The target is a STAS domain-containing protein from Rhodococcus.

Target sequence: MACSGTEFGTTYKPRVTLAAVGSAPTRCASAEFTSERLGSGVMLVGVRGEIDLFSAPGFRDYVCTRISPEGQFILDMSKVDFIGIAGLSVLDTVHATNVRDGRTWAMICGRPVYRLLRAAGQESSYPCFASVDSALGAWHGRTA

Starting binder sequence: SERDDYVELMISYLEVADDAGRDVQSPRSRRLILLEFRERHPDVSETEAERIFREALEIFLERR

This is the structural model for those sequences.
Amino acid sequence: MACSGTEFGTTYKPRVTLAAVGSAPTRCASAEFTSERLGSGVMLVGVRGEIDLFSAPGFRDYVCTRISPEGQFILDMSKVDFIGIAGLSVLDTVHATNVRDGRTWAMICGRPVYRLLRAAGQESSYPCFASVDSALGAWHGRTA
Amino acid sequence: SERDDYVELMISYLEVADDAGRDVQSPRSRRLILLEFRERHPDVSETEAERIFREALEIFLERR
């Protein structure tokens, strides 16, 4: 595991994890990332640990390589313990990418992410949901 | 939009870091926060960012 400002996606994610099976965690500094493709093609990326100047480049690379044009995207940050200013720039990139592509996406905030967004005056800038289930429910317009 | 807006923003960033258990008074935290702040707010010069940080930290400590 390597994570620095100049090592974008070159840390080598040598194992392509199967989309139908939850991935083994990918670590970058104090952060861990996972991904899982849900039923109807939704890509779920999970983040935990700390997003700061050291982990933000890996966070950006991991998430951006999981955003594909043929699916909806959920970024689950509910287990993030800390997110600093560097994380806001990554979220801006993720948002702009999804908006540019016309992709429906959702973000699941936990308390640290929510506090930073509120502190930055950006709590309404992103498609925040309380949970993955809430986001999926909103997209499908019903419950099973 | 004004300098006071940046000071209040920095105070908020300091509160987030403190809530997470970071030592906002350490030289390392100061350097990292300033680097992050300038990257996100490139219109703010290095000197101005340092002044914003110093003023924000003073206010943050007074409120604790």
């Amino acid at each position: 595991m390597a994570c620095s400002g100049t090592e974008f996606g070159t840390t080598y994610k040598p194992r392509v994890t199967l989309a139908a099976v939850g991935s083994a965690p990918t670590r970058c500094a104090s952060a861990e990332f996972t991904s899982e493709r849900l039923g109807s093609g939704v890509m779920l990326v999970g983040v935990r640990g700390e997003i700061d100047l050291f982990s933000a480049p890996g966070f950006r690379d991991y998430v951006c390589t999981r955003i594909s044009p043929e699916g909806q995207f959920i970024l689950d940050m509910s287990k993030v313990d800390f997110i600093g200013i560097a994380g806001l720039s990554v979220l801006d990139t993720v948002h702009a990418t999804n908006v540019r592509d016309g992709r429906t996406w959702a973000m699941i905030c936990g308390r640290p992410v929510y506090r930073l967004l509120r502190a930055a005056g950006q709590e309404s800038s992103y498609p925040c949901f309380a949970s993955v289930d809430s986001a999926l429910g909103a997209w499908h317009g019903r419950t099973a | 939009s004004e300098r006071d807006d940046y000071v209040e923003l920095m105070i908020s960033y300091l509160e987030v870091a403190d809530d997470a258990g970071r030592d906002v008074q350490s030289p390392r935290s100061r350097r990292l926060i300033l680097l992050e702040f300038r990257e996100r707010h490139p219109d703010v010069s290095e000197t101005e960012a340092e002044r914003i940080f110093r003023e924000a930290l003073e206010i943050f400590l007074e409120r604790r």

All structures and outcomes here are computed predictions, with no affinity measurements behind them.

## Variant 1

Glu36 to Trp made the starting design much less likely to bind, by the model. In the binder's second helix, Glu36 had hydrogen-bonded to the backbone of target Leu53 and rested against Leu53, Ile85 and Ala86. The variant could not be placed reliably, perhaps because a bulky indole cannot accept hydrogen bonds as a carboxylate does.

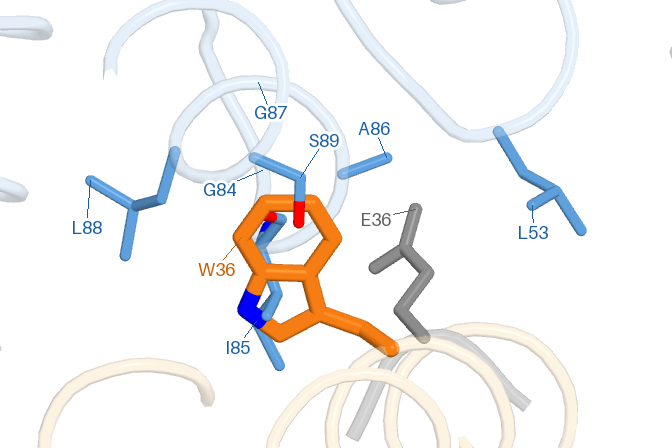
Glu36 to Trp on the earlier pose near target Leu53, Ile85 and Ala86, with the old side chain gray, the new one orange and target residues blue. Each close-up shows one of several predicted models, with close polar atoms joined by dashes; the discussion ignores those that don't recur across predictions.

## Variant 2

Ser12 to Tyr with Ile33 to Met was computed to be unfavorable. Ser12, in the first helix, had sat against target Ala119, while Ile33, in the second, only grazed target Ile85. No dependable binding geometry emerged, and the paired edits could not be judged separately.

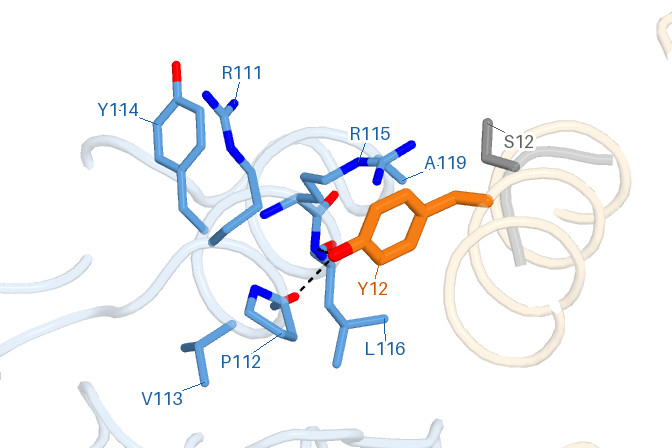
Ser12 to Tyr, with target Arg115, Leu116 and Ala119.

## Variant 3

With Arg40 to Asn, the binder was less likely to bind, by the model. From the second helix, Arg40 had lain along target Ile85 and Leu88, formed a salt bridge with Asp92 and hydrogen-bonded to Gln122. Short, neutral Asn probably lacked the reach and charge for this, and its placement was uncertain.

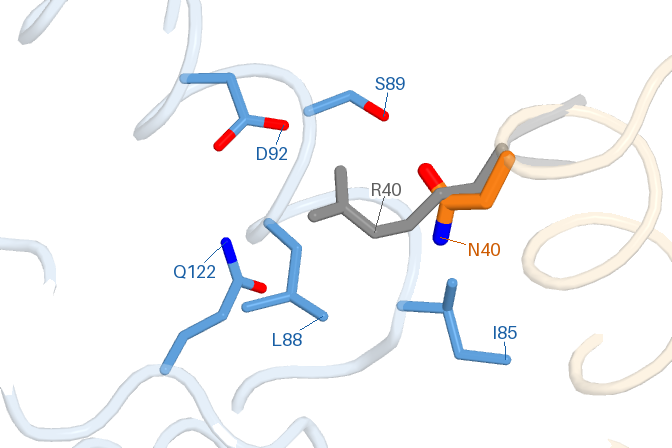
Arg40 to Asn on the earlier pose, near target Ile85, Leu88, Asp92 and Gln122.

## Variant 4

Leu32 to Trp was computed to be strongly unfavorable. Leu32, in the second helix, had nestled against the target's hydrophobic loop residues Leu53 and Phe54. Trp is also hydrophobic, yet gave no trustworthy complex, suggesting that size or shape mattered too.

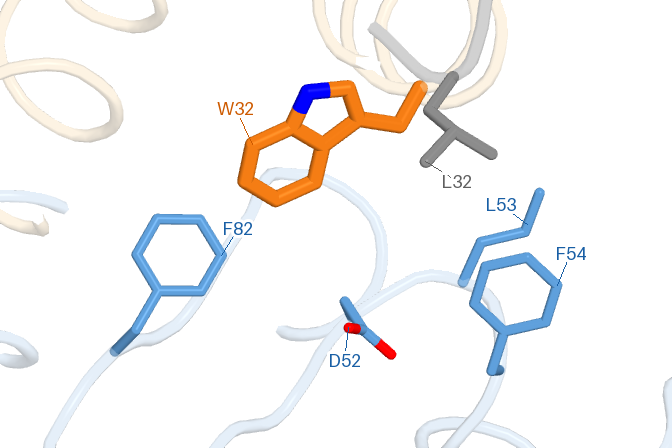
Leu32 to Trp on the earlier pose, beside target Leu53 and Phe54.

## Variant 5

Phe37 to Leu left the predicted chance of binding about the same. Either side chain reached target Ile85 from the second helix, so an aromatic ring seemed unnecessary. Elsewhere, binder Leu9 gained target Ile85, binder Tyr13 traded target Leu88 and Leu116 for Phe82 and Gly84, and binder Ser12 lost target Ala119. The starting design remained the running best.

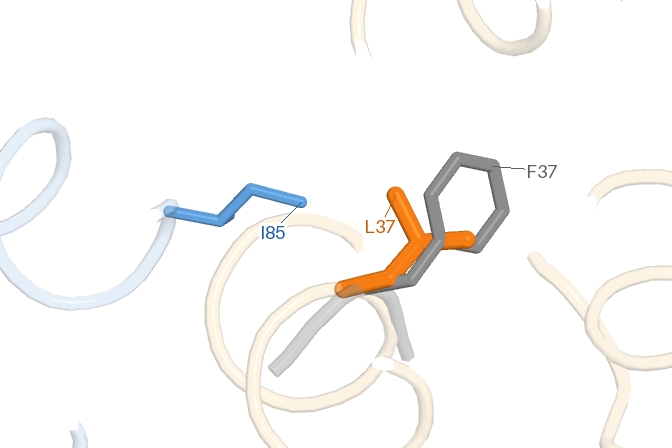
Phe37 to Leu, next to target Ile85.

## Variant 6

Asp19 to Glu made the design more likely to bind, by the model. In the first helix, Asp19 had formed a salt bridge with target Arg115. Glu kept it and also reached Arg111, plausibly thanks to its extra methylene.

Binder Leu9 also picked up target Ile85 and Leu116, binder Tyr13 moved from target Ile85 and Leu88 to Phe82, and binder Ser12 loosened from target Ala119. This variant became the running best.

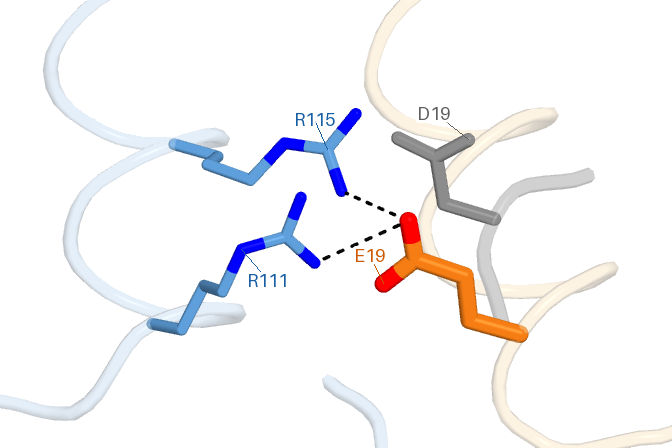
Asp19 to Glu, with target Arg111 and Arg115.

## Variant 7

Arg40 to His was computed to be very unfavorable against the new running best. The model found no convincing arrangement to replace the arginine's contacts with target Ile85, Leu88, Asp92 and Gln122. Like Asn, His is shorter and usually uncharged, which likely made it a poor partner for Asp92.

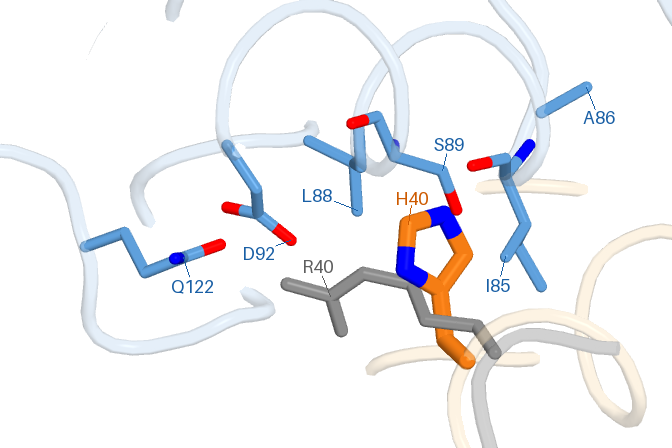
Arg40 to His on the earlier pose, near target Ile85, Leu88, Asp92 and Gln122.

## Variant 8

After Leu35 to Ile, the design was far more likely to bind, by the model. In the running best, this second-helix leucine only brushed target Leu53, whereas Ile settled against it. Branching nearer the backbone may have put hydrophobic bulk in a better place, though so small a contact change hardly explains the size of the gain. Ile35 joined Glu19 in the running best.

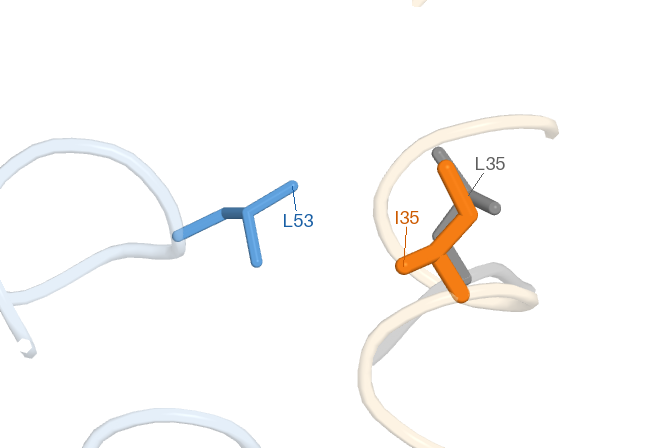
Leu35 to Ile, beside target Leu53.

## Variant 9

Together, Ser12 to Val and Arg22 to Tyr were computed to be highly unfavorable. Arg22, in the binder's loop, had formed salt bridges with target Glu50 and Asp52 and leaned on Asp52 and Phe82. Ser12 had skimmed target Arg115, Leu116 and Ala119.

The binder now docked differently. Tyr22 lay against target Ile85, Leu88 and Ser89, hydrogen-bonding to Asp92 and the Ser89 backbone, while Val12 grazed target Leu53. Losing the positive charge could have released the loop, but neither edit was isolated.

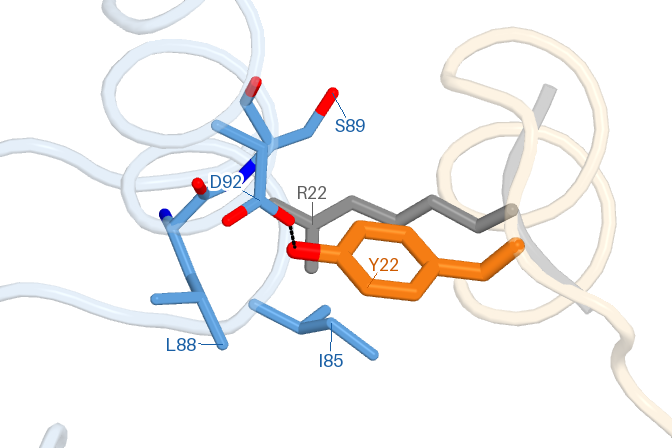
Arg22 to Tyr, with the old binder laid onto the new pose, near target Ile85, Leu88, Ser89 and Asp92.

## Variant 10

On its own, Ser12 to Tyr left the binder much less likely to bind, by the model. Serine's light touch on target Arg115, Leu116 and Ala119 gave way to no lasting contact. Binder Leu9 also lost target Leu116 and Ala120, and binder Val16 lost target Pro112. The large ring may have kept the first helix from seating closely.

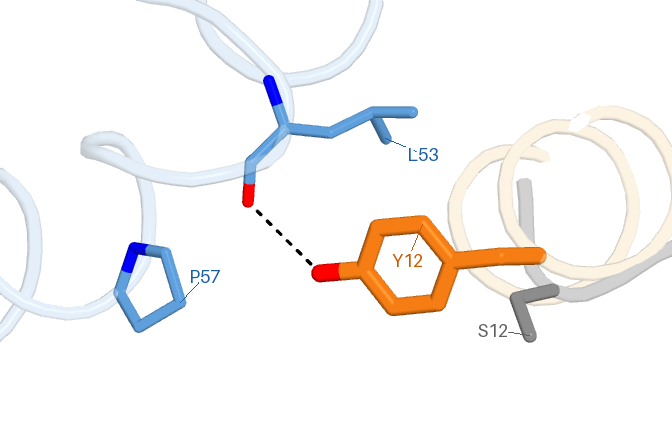
Ser12 to Tyr, with the old binder laid onto the new pose, showing target Leu53 and Pro57.

## Variant 11

Combining Arg22 to Tyr with Arg40 to His was computed to be strongly unfavorable. This removed the binder's positive partners for target Glu50, Asp52 and Asp92, and no reliable complex was predicted. His40 alone had already been very costly, so the result said little about Tyr22.

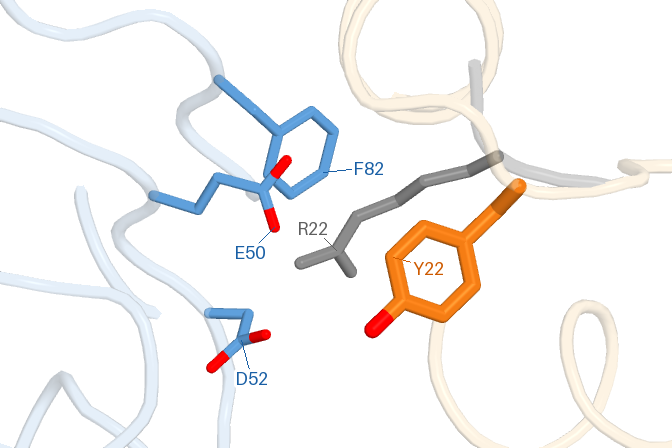
Arg22 to Tyr on the earlier pose, near target Glu50, Asp52 and Phe82.

## Variant 12

Arg40 to Thr made the design far less likely to bind, by the model, and left its position unresolved. Small, neutral Thr presumably could not extend along target Ile85 and Leu88 to Asp92 and Gln122, in keeping with Asn and His.

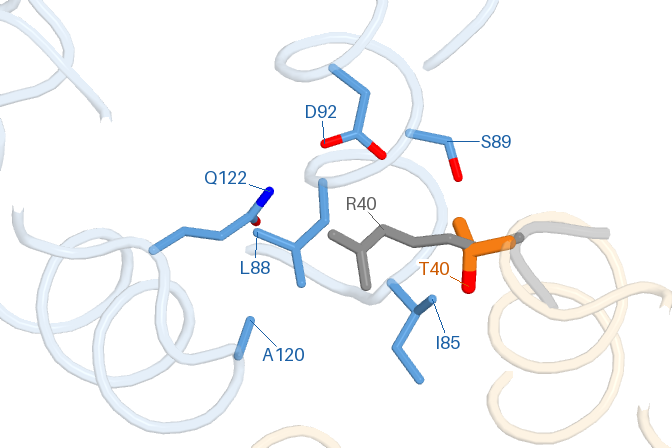
Arg40 to Thr on the earlier pose, near target Ile85, Leu88, Asp92 and Gln122.

## Variant 13

The pair Glu19 to Ser and Leu32 to Glu was computed to be very unfavorable. Ser removed the charge that had engaged target Arg111 and Arg115, while Glu introduced one where leucine had covered target Leu53 and Phe54. Either could explain why no credible docking was found.

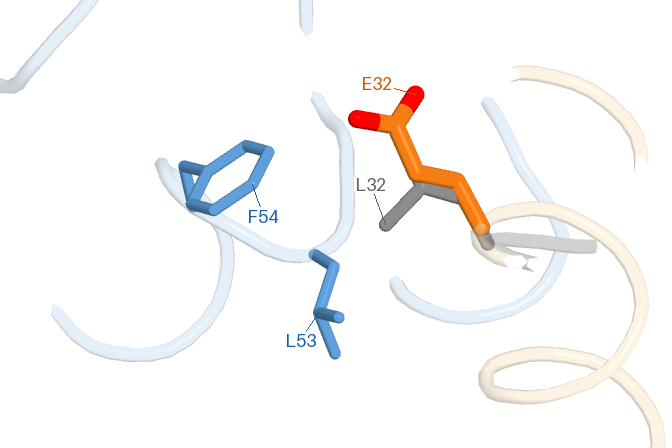
Leu32 to Glu on the earlier pose, beside target Leu53 and Phe54.

## Variant 14

Carrying Glu15 to Gln and Arg40 to Gln, the binder was much less likely to bind, by the model. Glu15, in the first helix, had formed a salt bridge with target Arg115, but Gln15 held no stable contact. The binder shifted, and Gln40 met target Phe82 instead of the patch around Asp92. The earlier Arg40 edits suggest that losing this arginine could have sufficed, leaving Glu15's importance open.

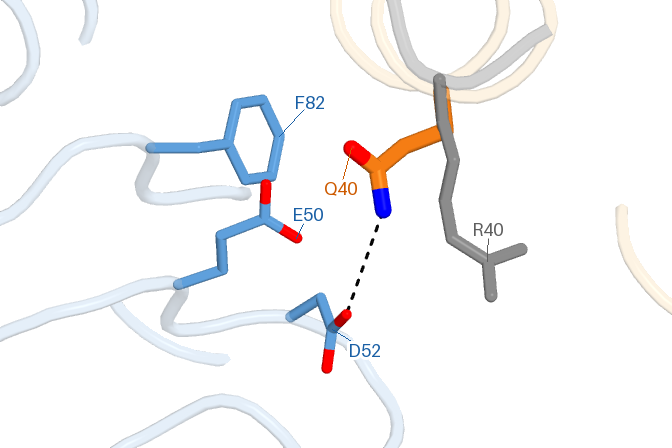
Arg40 to Gln, with the old binder laid onto the new pose, showing target Glu50, Asp52 and Phe82.

## Variant 15

Ala17 to Met was computed to be unfavorable. The first-helix alanine had fitted against target Phe82, whereas Met contacted target Ile85 in a rearranged complex. There may have been room for little more than a methyl group.

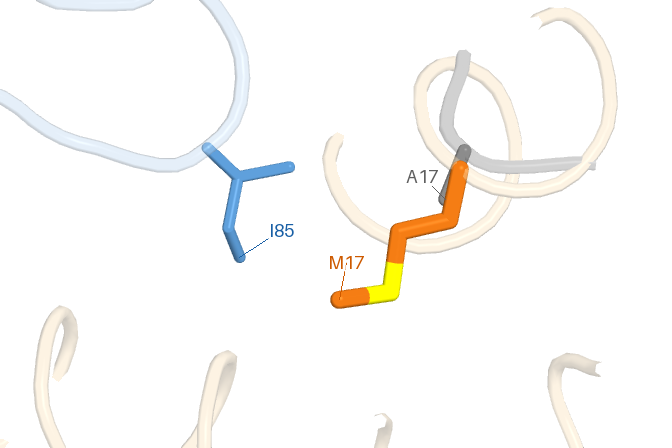
Ala17 to Met, with the old binder laid onto the new pose, near target Ile85.

## Variant 16

Val16 to Leu with Glu39 to Gln made the design more likely to bind, by the model. In the first helix, Val16 had contacted target Phe82 and Pro112, and the longer Leu extended this to Arg115 and Leu116. In the second helix, Glu39 and Gln39 alike only skimmed target Leu53. Fuller packing by Leu16 is a plausible explanation, but the edits were not separated. Both were carried into the running best.

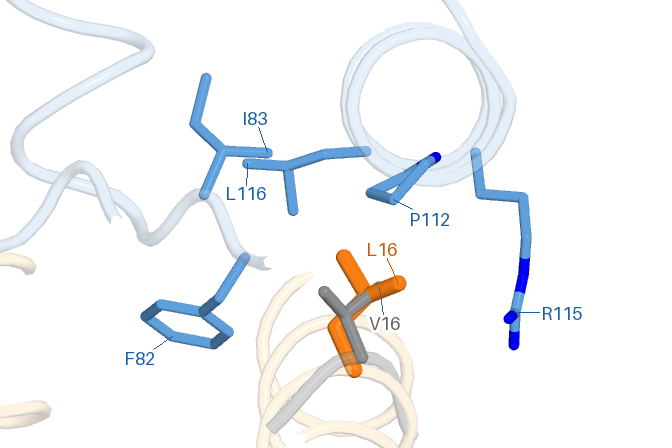
Val16 to Leu, among target Phe82, Pro112, Arg115 and Leu116.

## Variant 17

Ala17 to Ile was computed to be highly unfavorable. As with Met, the binder took another position, with residue 17 against target Ile85 instead of Phe82. Both flexible and branched replacements had now displaced it, pointing to limited space.

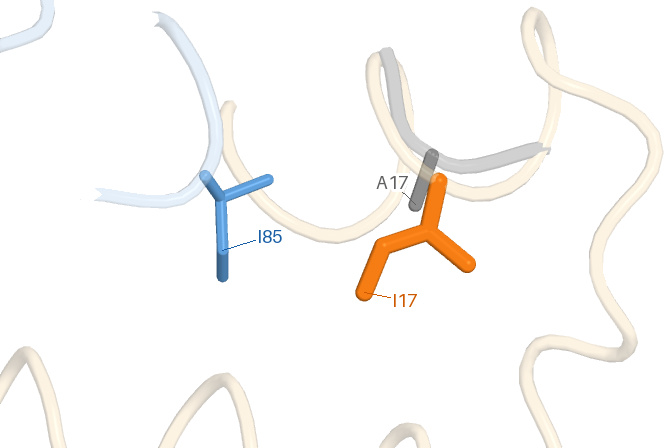
Ala17 to Ile, with the old binder laid onto the new pose, near target Ile85.

## Variant 18

With Arg28 to Leu, the design was far less likely to bind, by the model. Arg28, in the second helix, had only glanced off target Phe54, while Leu28 met target Ala120 in a different binding mode. That faint original contact does not explain so large a loss.

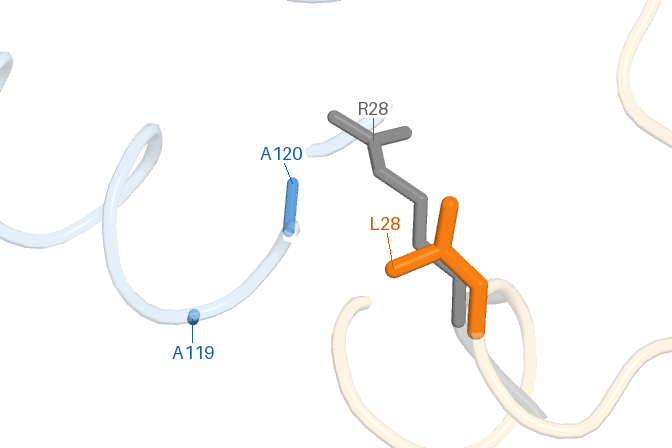
Arg28 to Leu, with the old binder laid onto the new pose, near target Ala119 and Ala120.

## The final design and what the target wants

The overall best was variant 16, carrying Val16 to Leu, Asp19 to Glu, Leu35 to Ile and Glu39 to Gln. It was much more likely to bind than the start, by the model, and its interface was predicted with confidence.

Final binder sequence: SERDDYVELMISYLELADEAGRDVQSPRSRRLILIEFRQRHPDVSETEAERIFREALEIFLERR

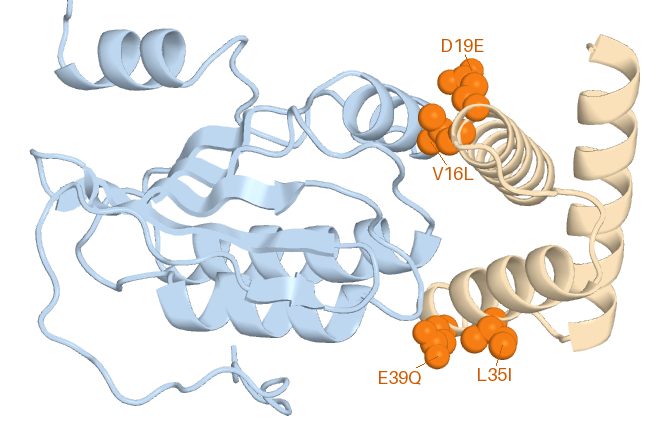
The whole final complex, with the target pale blue, the binder pale orange and side chains that differ from the start as orange spheres.

The predictions favored closely fitted hydrophobic side chains. On the binder's first helix, Leu9 covered target Ile85, Leu116 and Ala120, while Tyr13, Leu16, Ala17 and Ala20 gathered around target Phe82. On the second, Leu32 and Ile35 covered target Leu53, with Leu32 also meeting Phe54. Binder position 37 accepted Phe or Leu against target Ile85.

They also favored long, complementary charged residues. The clearest case was binder Arg40, reaching target Asp92 and Gln122. Binder Glu19 spanned target Arg111 and Arg115, and binder Glu36 ended up hydrogen-bonded to the backbone of target Leu53, Ile85 and Ala86. Binder Arg22 paired with target Glu50 and Asp52, and binder Glu15 with target Arg115, though neither was edited alone.

In the binder, the predictions argued against shorter, neutral residues at 40, Trp at 32 or 36, Tyr at 12, added bulk at 17 and Leu at 28. Even positions with little target contact were not always free to change.